Tuning a minibinder against a DUF2240 family protein

The starting design is a helical minibinder of 67 residues that lays its second and third helices against an archaeal DUF2240 family protein. All structures and binding effects described here come from computation, and none from experiment.

Target: MFHLDQEKRYLVALPFKKRGKSSLKISDFIFALSLDMKWGPPEKVRALLMEAENEGLVRIDGDVVYSNADIEIPVGFKPAPVEGIFERAVRMISSKTGMSRKEIIAMINERQDSLQRLVELDVVALLVARELEIDVSDMAREAYQSLISSASRKAA

Starting design: QEEERRLLRLLLVLFRANPEIRRVYEWLASEGGGSPGDPRGLAAFYRAVMARMSRAEREEIARAARQ

The predicted pose of the binder on its target:
């Protein structure tokens, strides 16, 4: 818990430090972590930002985020990318069934082929998990909200 | 908007041809607390599917949607 909080504090500080600014548009903050650094999808960056505001690391006013702290980032800090839905689903299937990663991925690929490869892999992994009677409701909600959030940004 | 309506028409062609893909979307929308008929969800899902299509597949669906 505390180790994740400290890495999170560095991660929140990075976009401000790289731009040399104490405030950024929320869209620029998300772009920096999601696209430039490839830390995680925009939905995870938004969640991080809300957590940072709750902890007082930032203040959000309209579409602008203000840094509340001047955090020194260790030289060589490399944030661990957020585990995506695919890897989480594979881990849960492995934990429940005892199947090897190779077997699980083969099963997901076969299921994707049955959907003419038109459904994205994250969702296919959740379908497989659900077919194995794993409760994937939270991850499915995440996947749907991520889908909607991405479309809203582009449509707006 | 007109563009969203065109995307929804294309999606309905896709769903008719691929009933299992329709059921995947319906399940996903249900879990997310959305309505299966919500235009935002439908358009977003179609865009994700379209990104995985070949050009030929997209053109075929577009031709079918014009009828």
């Amino acid at each position: 818990m505390f180790h994740l909080d400290q890495e999170k504090r560095y991660l929140v500080a990075l976009p401000f430090k790289k731009r040399g600014k104490s405030s950024l548009k929320i869209s620029d903050f998300i772009f920096a972590l999601s696209l430039d650094m490839k830390w995680g999808p925009p939905e995870k960056v938004r969640a991080l930002l809300m957590e940072a505001e709750n902890e007082g690391l930032v203040r959000i006013d309209g579409d602008v985020v203000y840094s509340n702290a001047d955090i020194e980032i260790p030289v060589g800090f490399k944030p661990a990318p957020v585990e995506g839905i695919f890897e989480r689903a594979v881990r849960m299937i492995s934990s429940k069934t005892g199947m090897s990663r190779k077997e699980i991925i083969a099963m997901i690929n076969e299921r994707q082929d049955s959907l003419q490869r038109l459904v994205e892999l994250d969702v296919v992994a959740l379908l497989v998990a659900r077919e194995l009677e794993i409760d994937v409701s939270d991850m499915a909600r995440e996947a749907y909200q991520s889908l909607i959030s991405s479309a809203s940004r582009k449509a707006a | 908007q007109e563009e969203e309506r065109r995307l929804l028409r294309l999606l309905l062609v896709l769903f008719r041809a691929n009933p299992e893909i329709r059921r995947v979307y319906e399940w996903l929308a249900s879990e997310g607390g959305g309505s299966p008929g919500d235009p935002r969800g439908l358009a977003a899902f179609y865009r994700a599917v379209m990104a995985r299509m070949s050009r030929a597949e997209r053109e075929e669906i577009a031709r079918a949607a014009r009828q």

Every residue numbered above 100 belongs to the target, and the rest belong to the binder. Along helix 2, E20 forms a salt bridge with R111, I21 touches L118 and V119, and V24 meets L127. W27 nestles among L126, L127, R130, V136 and A140, while L28 covers A140 and Y144. From helix 3, A44 and F45 rest on L147, and V49 and R52 reach the target loop around L118. Each mutant is built on the working design, the best so far, and compared with it.

Problem: What do D38E in a loop and R40W and A44E in helix 3 do together?

Solution: The modelled interaction gets much weaker. R40 gives up its contact with I148 and its hydrogen bond to S152, position 44 leaves L147, and none of the new side chains holds the target steadily. V49 and R52 also lose L118. A charge beside the nonpolar L147 may be part of the trouble.

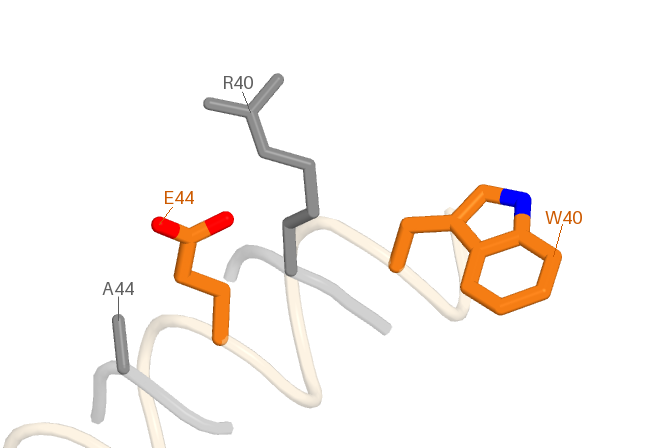
A44E and R40W, with the old binder laid onto the new pose, old side chains gray, new ones orange and no target residue (blue in the close-ups) near enough to draw. In every panel, a dashed line is a polar contact in that particular model; the discussion ignores those that don't recur across predictions.

Problem: How does the binder take V24F in helix 2 with D38M?

Solution: Predicted binding is far weaker, and the mutant has no reliable placement. V24 sat against L127, whereas D38 only brushed Y144. Phenylalanine may be too large for the valine's space, though it is not tested alone.

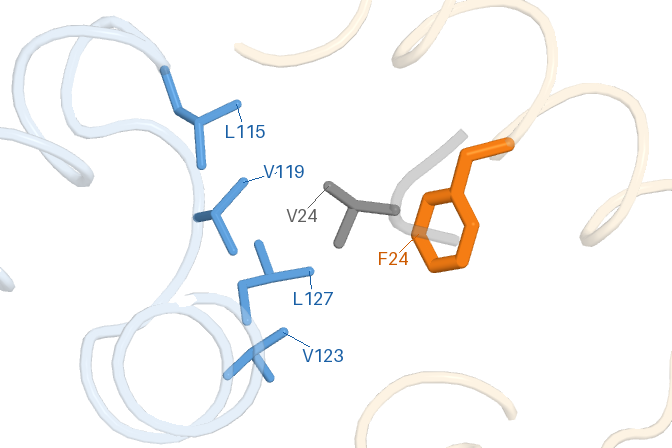
V24F laid onto the earlier pose, with target L115, V119, V123 and L127.

Problem: What follows from F45Y, R52H and M53Q, in and just after helix 3?

Solution: The modelled interaction weakens. Y45 keeps L147, and Q53 keeps L118 while taking over the hydrogen bond from R52 to the R117 backbone. But H52 touches only E120, where arginine also covered L118 and V119, and I21 loses V119. Thinner packing on this loop is a plausible cause.

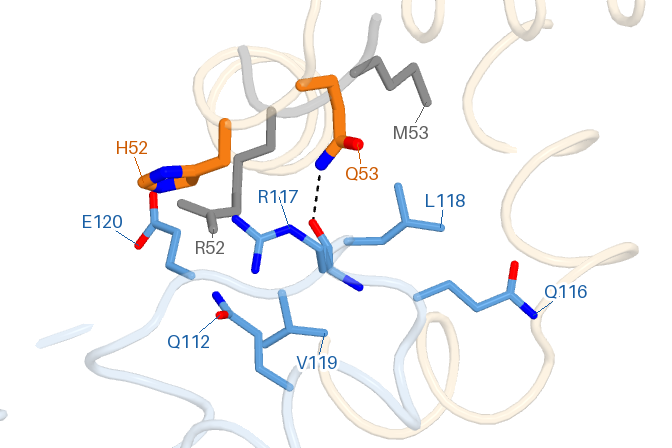
R52H and M53Q beside target R117, L118, V119 and E120.

Problem: Where does combining L28E, A44W and A48E lead?

Solution: It leads to a much weaker modelled interaction, with no dependable pose. L28 lay on A140 and Y144, A44 lay on L147, and A48 grazed that leucine. Two charges and a bulky ring probably suit this largely nonpolar surface poorly.

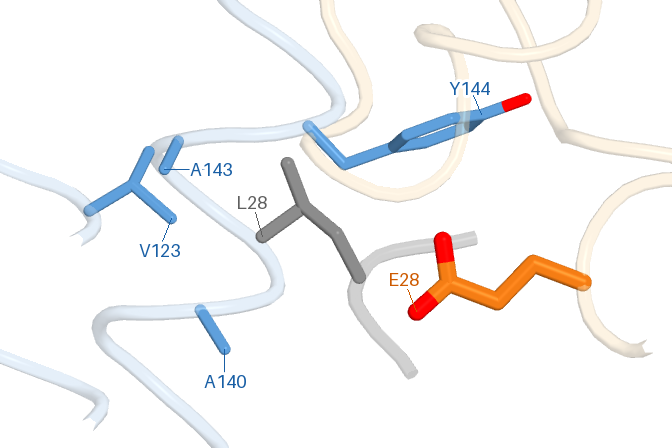
L28E laid onto the earlier pose, with target V123, A140, A143 and Y144.

Problem: What happens with E31W in helix 2 and R52I in helix 3?

Solution: Computed binding weakens sharply, and the pose becomes uncertain. The mutations remove side chains that hydrogen-bonded at separate sites, E31 to S137 and R52 to the R117 backbone. Isoleucine also lacks arginine's reach, which may matter for covering L118 through E120.

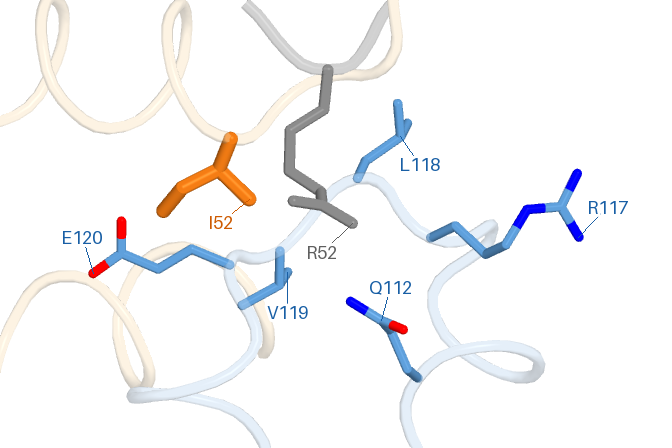
R52I laid onto the earlier pose, with target R117, L118, V119 and E120.

Problem: How does the pair L28Y and R52V fare?

Solution: The modelled interaction is far weaker, without a trustworthy pose. Tyrosine may crowd the spot leucine filled between A140 and Y144, and valine may be too short to span the L118 loop. Either could be responsible.

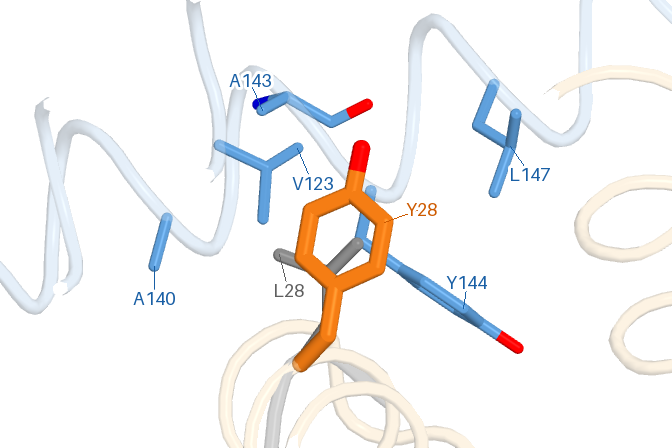
L28Y among target V123, A140, A143, Y144 and L147.

Problem: What is the effect of two aromatic mutations, R47F and M53Y?

Solution: They weaken the modelled interaction. Yet F47 lies against A151 and A155, where arginine only skimmed A151, Y53 retains the methionine's contact with L118, and L28 gains V123. The contacts do not explain the decline.

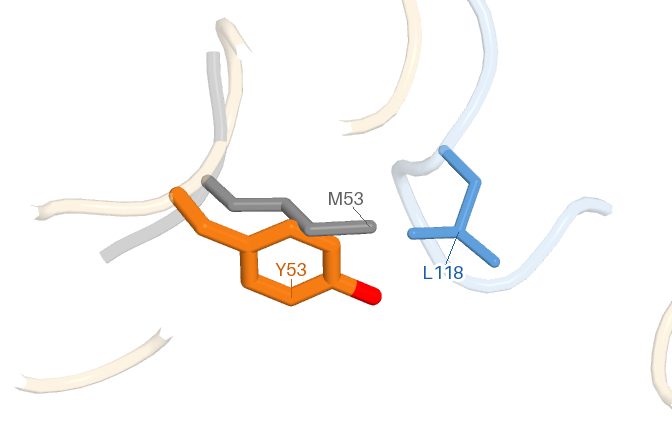
M53Y beside target L118, with the old binder laid onto the new pose.

Problem: How do R40E, A44Q and F45Y, all in helix 3, change things?

Solution: Predicted binding gets weaker. Q44 and Y45 both stay on L147, and Q44 adds A151. However, E40 merely grazes A151, where arginine engaged I148 and S152. That loss, or the extra polarity around L147, may outweigh the new contacts.

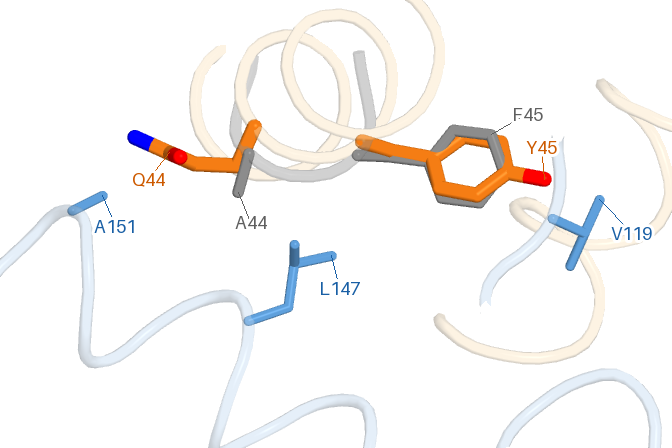
A44Q and F45Y with target V119, L147 and A151.

Problem: What comes of D38N together with F45T?

Solution: A large weakening is predicted. Neither new residue keeps a lasting contact, and R52 slips off L118. D38 had little to lose, so the likelier cause is that small, polar threonine cannot cover L147 as the ring did.

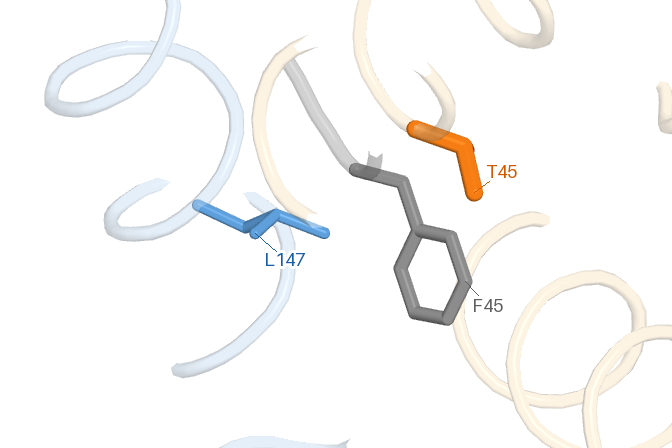
F45T and target L147.

Problem: What do L28E and A29F in helix 2 do alongside V49M in helix 3?

Solution: The modelled interaction becomes much weaker, and no convincing pose emerges. L28 and A29 both touched Y144, and V49 touched L118. The mutant puts a charge and added bulk at the first site and a longer chain at the second, any of which could spoil the fit.

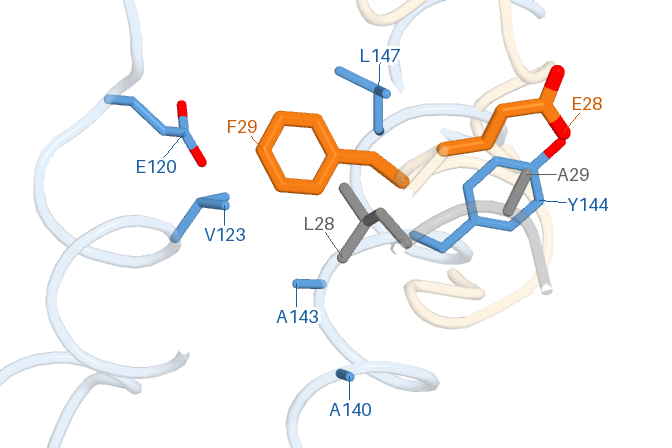
L28E and A29F laid onto the earlier pose, with target V123, A140, Y144 and L147.

Problem: How does helix 3 respond to A48S and V49A?

Solution: The modelled interaction gets stronger, and this mutant becomes the working design. A49 still touches L118, while S48 lightly brushes E120 as well as L147. V24 gains L115 and L28 gains V123, although the hydrogen bonds to the R117 backbone and to R141 disappear. A smaller residue at 49 may let the binder settle closer, but the two mutations share the credit.

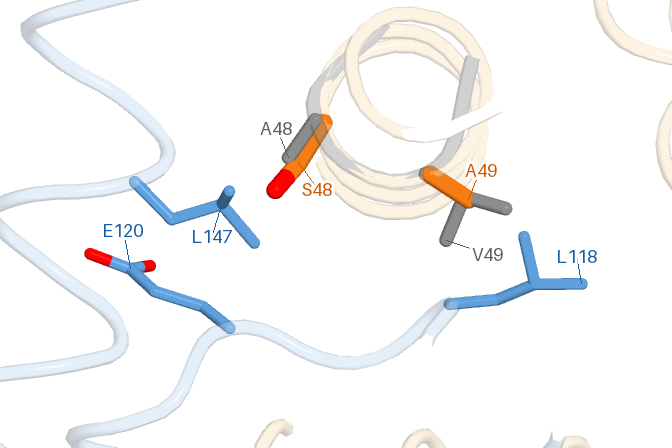
V49A and A48S with target L118, E120 and L147.

Problem: On this background, what do A29Q, E31Q and R40D bring?

Solution: They bring a weaker modelled interaction. Q29 still meets Y144, and D40 only grazes I148, as R40 does in the working design. Q31 keeps A140 but loses the hydrogen bond to S137, and L28 leaves V123. The cost cannot be assigned to one mutation.

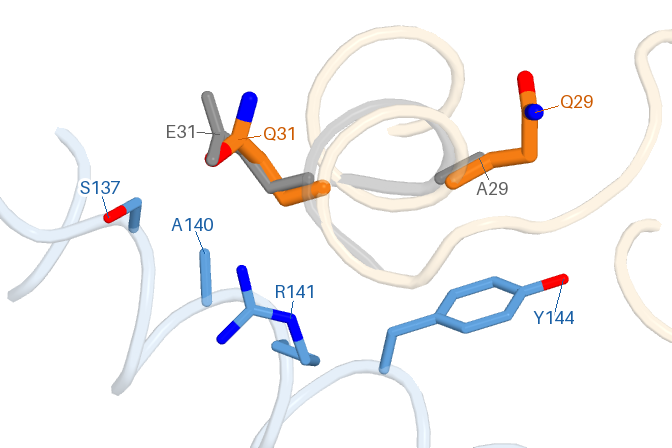
E31Q and A29Q with target S137, A140, R141 and Y144.

Problem: What if helix 2 carries E20R, W27R and L28G?

Solution: Computed binding is far weaker, and the binder cannot be placed with confidence. E20R turns the salt bridge with R111 into a likely repulsion, W27R swaps a broadly packed ring for a charge near R130, and L28G removes the side chain covering V123, A140 and Y144.

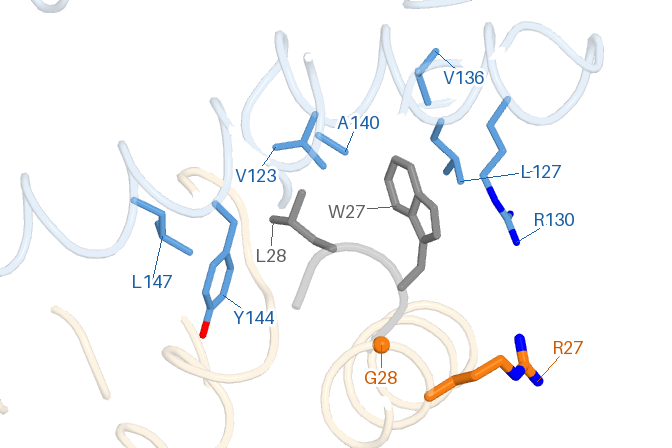
W27R and L28G laid onto the earlier pose, with target V123, L127, R130, V136, A140 and Y144.

Problem: How does Y25I in helix 2 work out with R52W?

Solution: The modelled interaction weakens greatly. I25 loses the tyrosine's light touch on Y144, W52 keeps E120 but not L118 or V119, and V24 loses L115. The rigid ring seems unable to follow the loop as flexible arginine does.

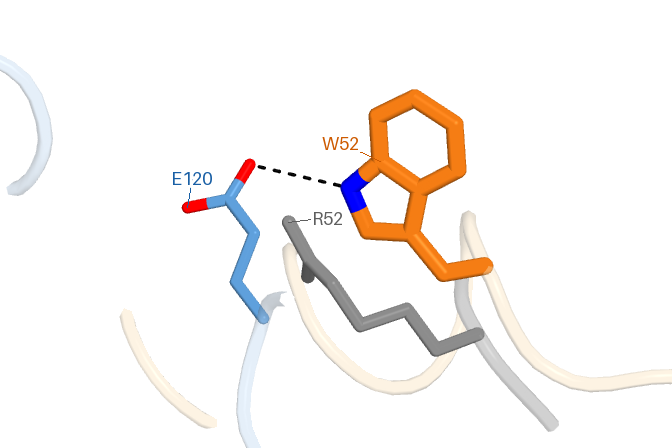
R52W and target E120, with the old binder laid onto the new pose.

Problem: What results from E31R, A49I and R52F?

Solution: The result is much weaker predicted binding. I49 still touches L118, but R31 loses S137, F52 loses V119, and L28 loses V123. Renewed bulk at 49 may push the binder outward, and R31 may be repelled by the nearby R141.

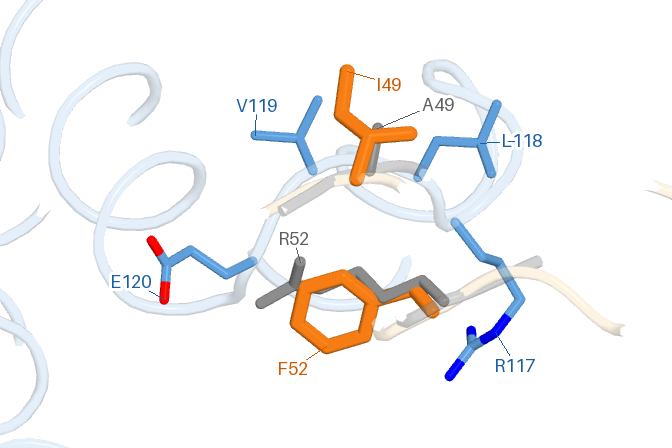
R52F and A49I with target R117, L118, V119 and E120.

Problem: What about L12R in helix 1, N18Y in the following loop, and E31Q?

Solution: The modelled interaction strengthens, making this the working design. Y18 rests against Q116, which asparagine hardly reached, and position 12 has no regular target contact before or after. Q31 again keeps A140 and loses S137, and W27 loses L126. Since E31Q also appears in a weaker mutant, the new tyrosine contact is the more tempting explanation, though it is not isolated.

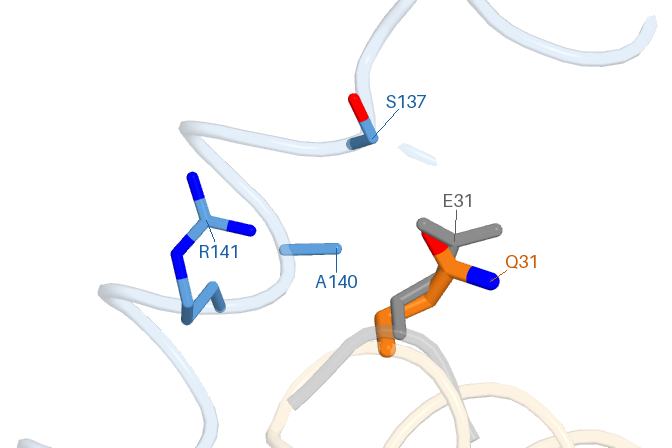
E31Q with target S137, A140 and R141.

Problem: What do A43L in helix 3 and E57L in helix 4 change?

Solution: The modelled interaction stays about the same, and the mutations are not kept. L43 remains off the target. L57 and L14 gain L118, but I21 loses V119 and Y25 loses Y144, so gains and losses may cancel.

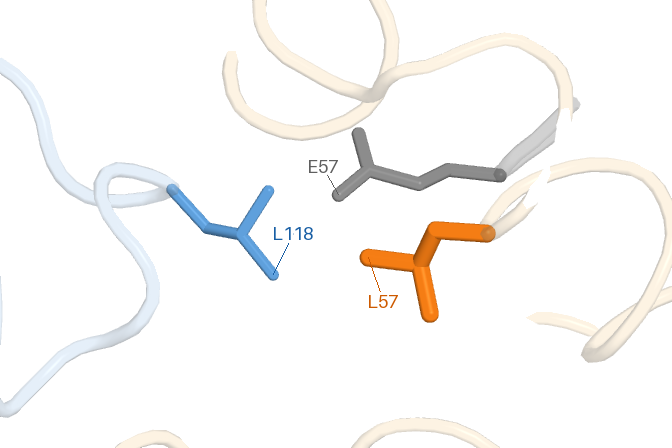
E57L beside target L118.

The best design carries L12R, N18Y, E31Q, A48S and V49A. Its modelled interaction is much stronger than the starting design's, and its interface is predicted with confidence.

Final design: QEEERRLLRLLRVLFRAYPEIRRVYEWLASQGGGSPGDPRGLAAFYRSAMARMSRAEREEIARAARQ

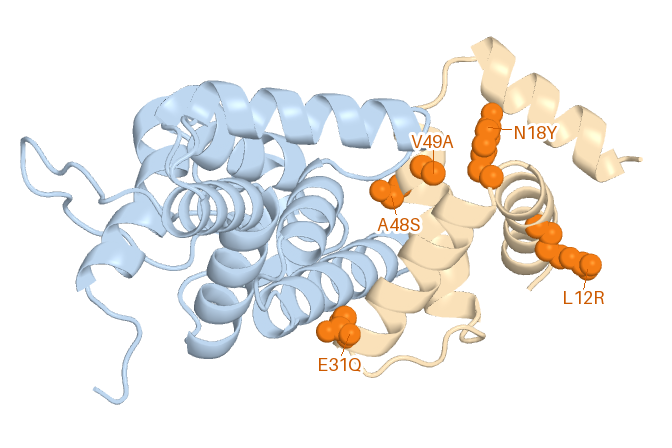
The final complex, with the target pale blue, the binder pale orange and side chains that differ from the start as orange spheres.

The predictions favor a mostly nonpolar, closely fitted interface, with the caution that every mutant changes several residues at once. On helix 2, they favor I21 on L115, L118 and V119, a compact V24 on L127, the broad W27 ring between L127 and A140, and L28 across V123, A140 and Y144. Acidic E20 pairs with R111, and the aromatic Y18 adds Q116 at the edge.

On helix 3, the favored arrangement is a small A44 and an aromatic F45 on L147, small residues at 48 and 49, R40 against I148, and the long, flexible R52 along L118, V119 and E120. The hydrogen bonds to S137 and the R117 backbone appear dispensable. The predictions argue against replacing L28 or R52, putting an acid at 40 or a charge beside L147, and adding bulk at 24, 44 or 49.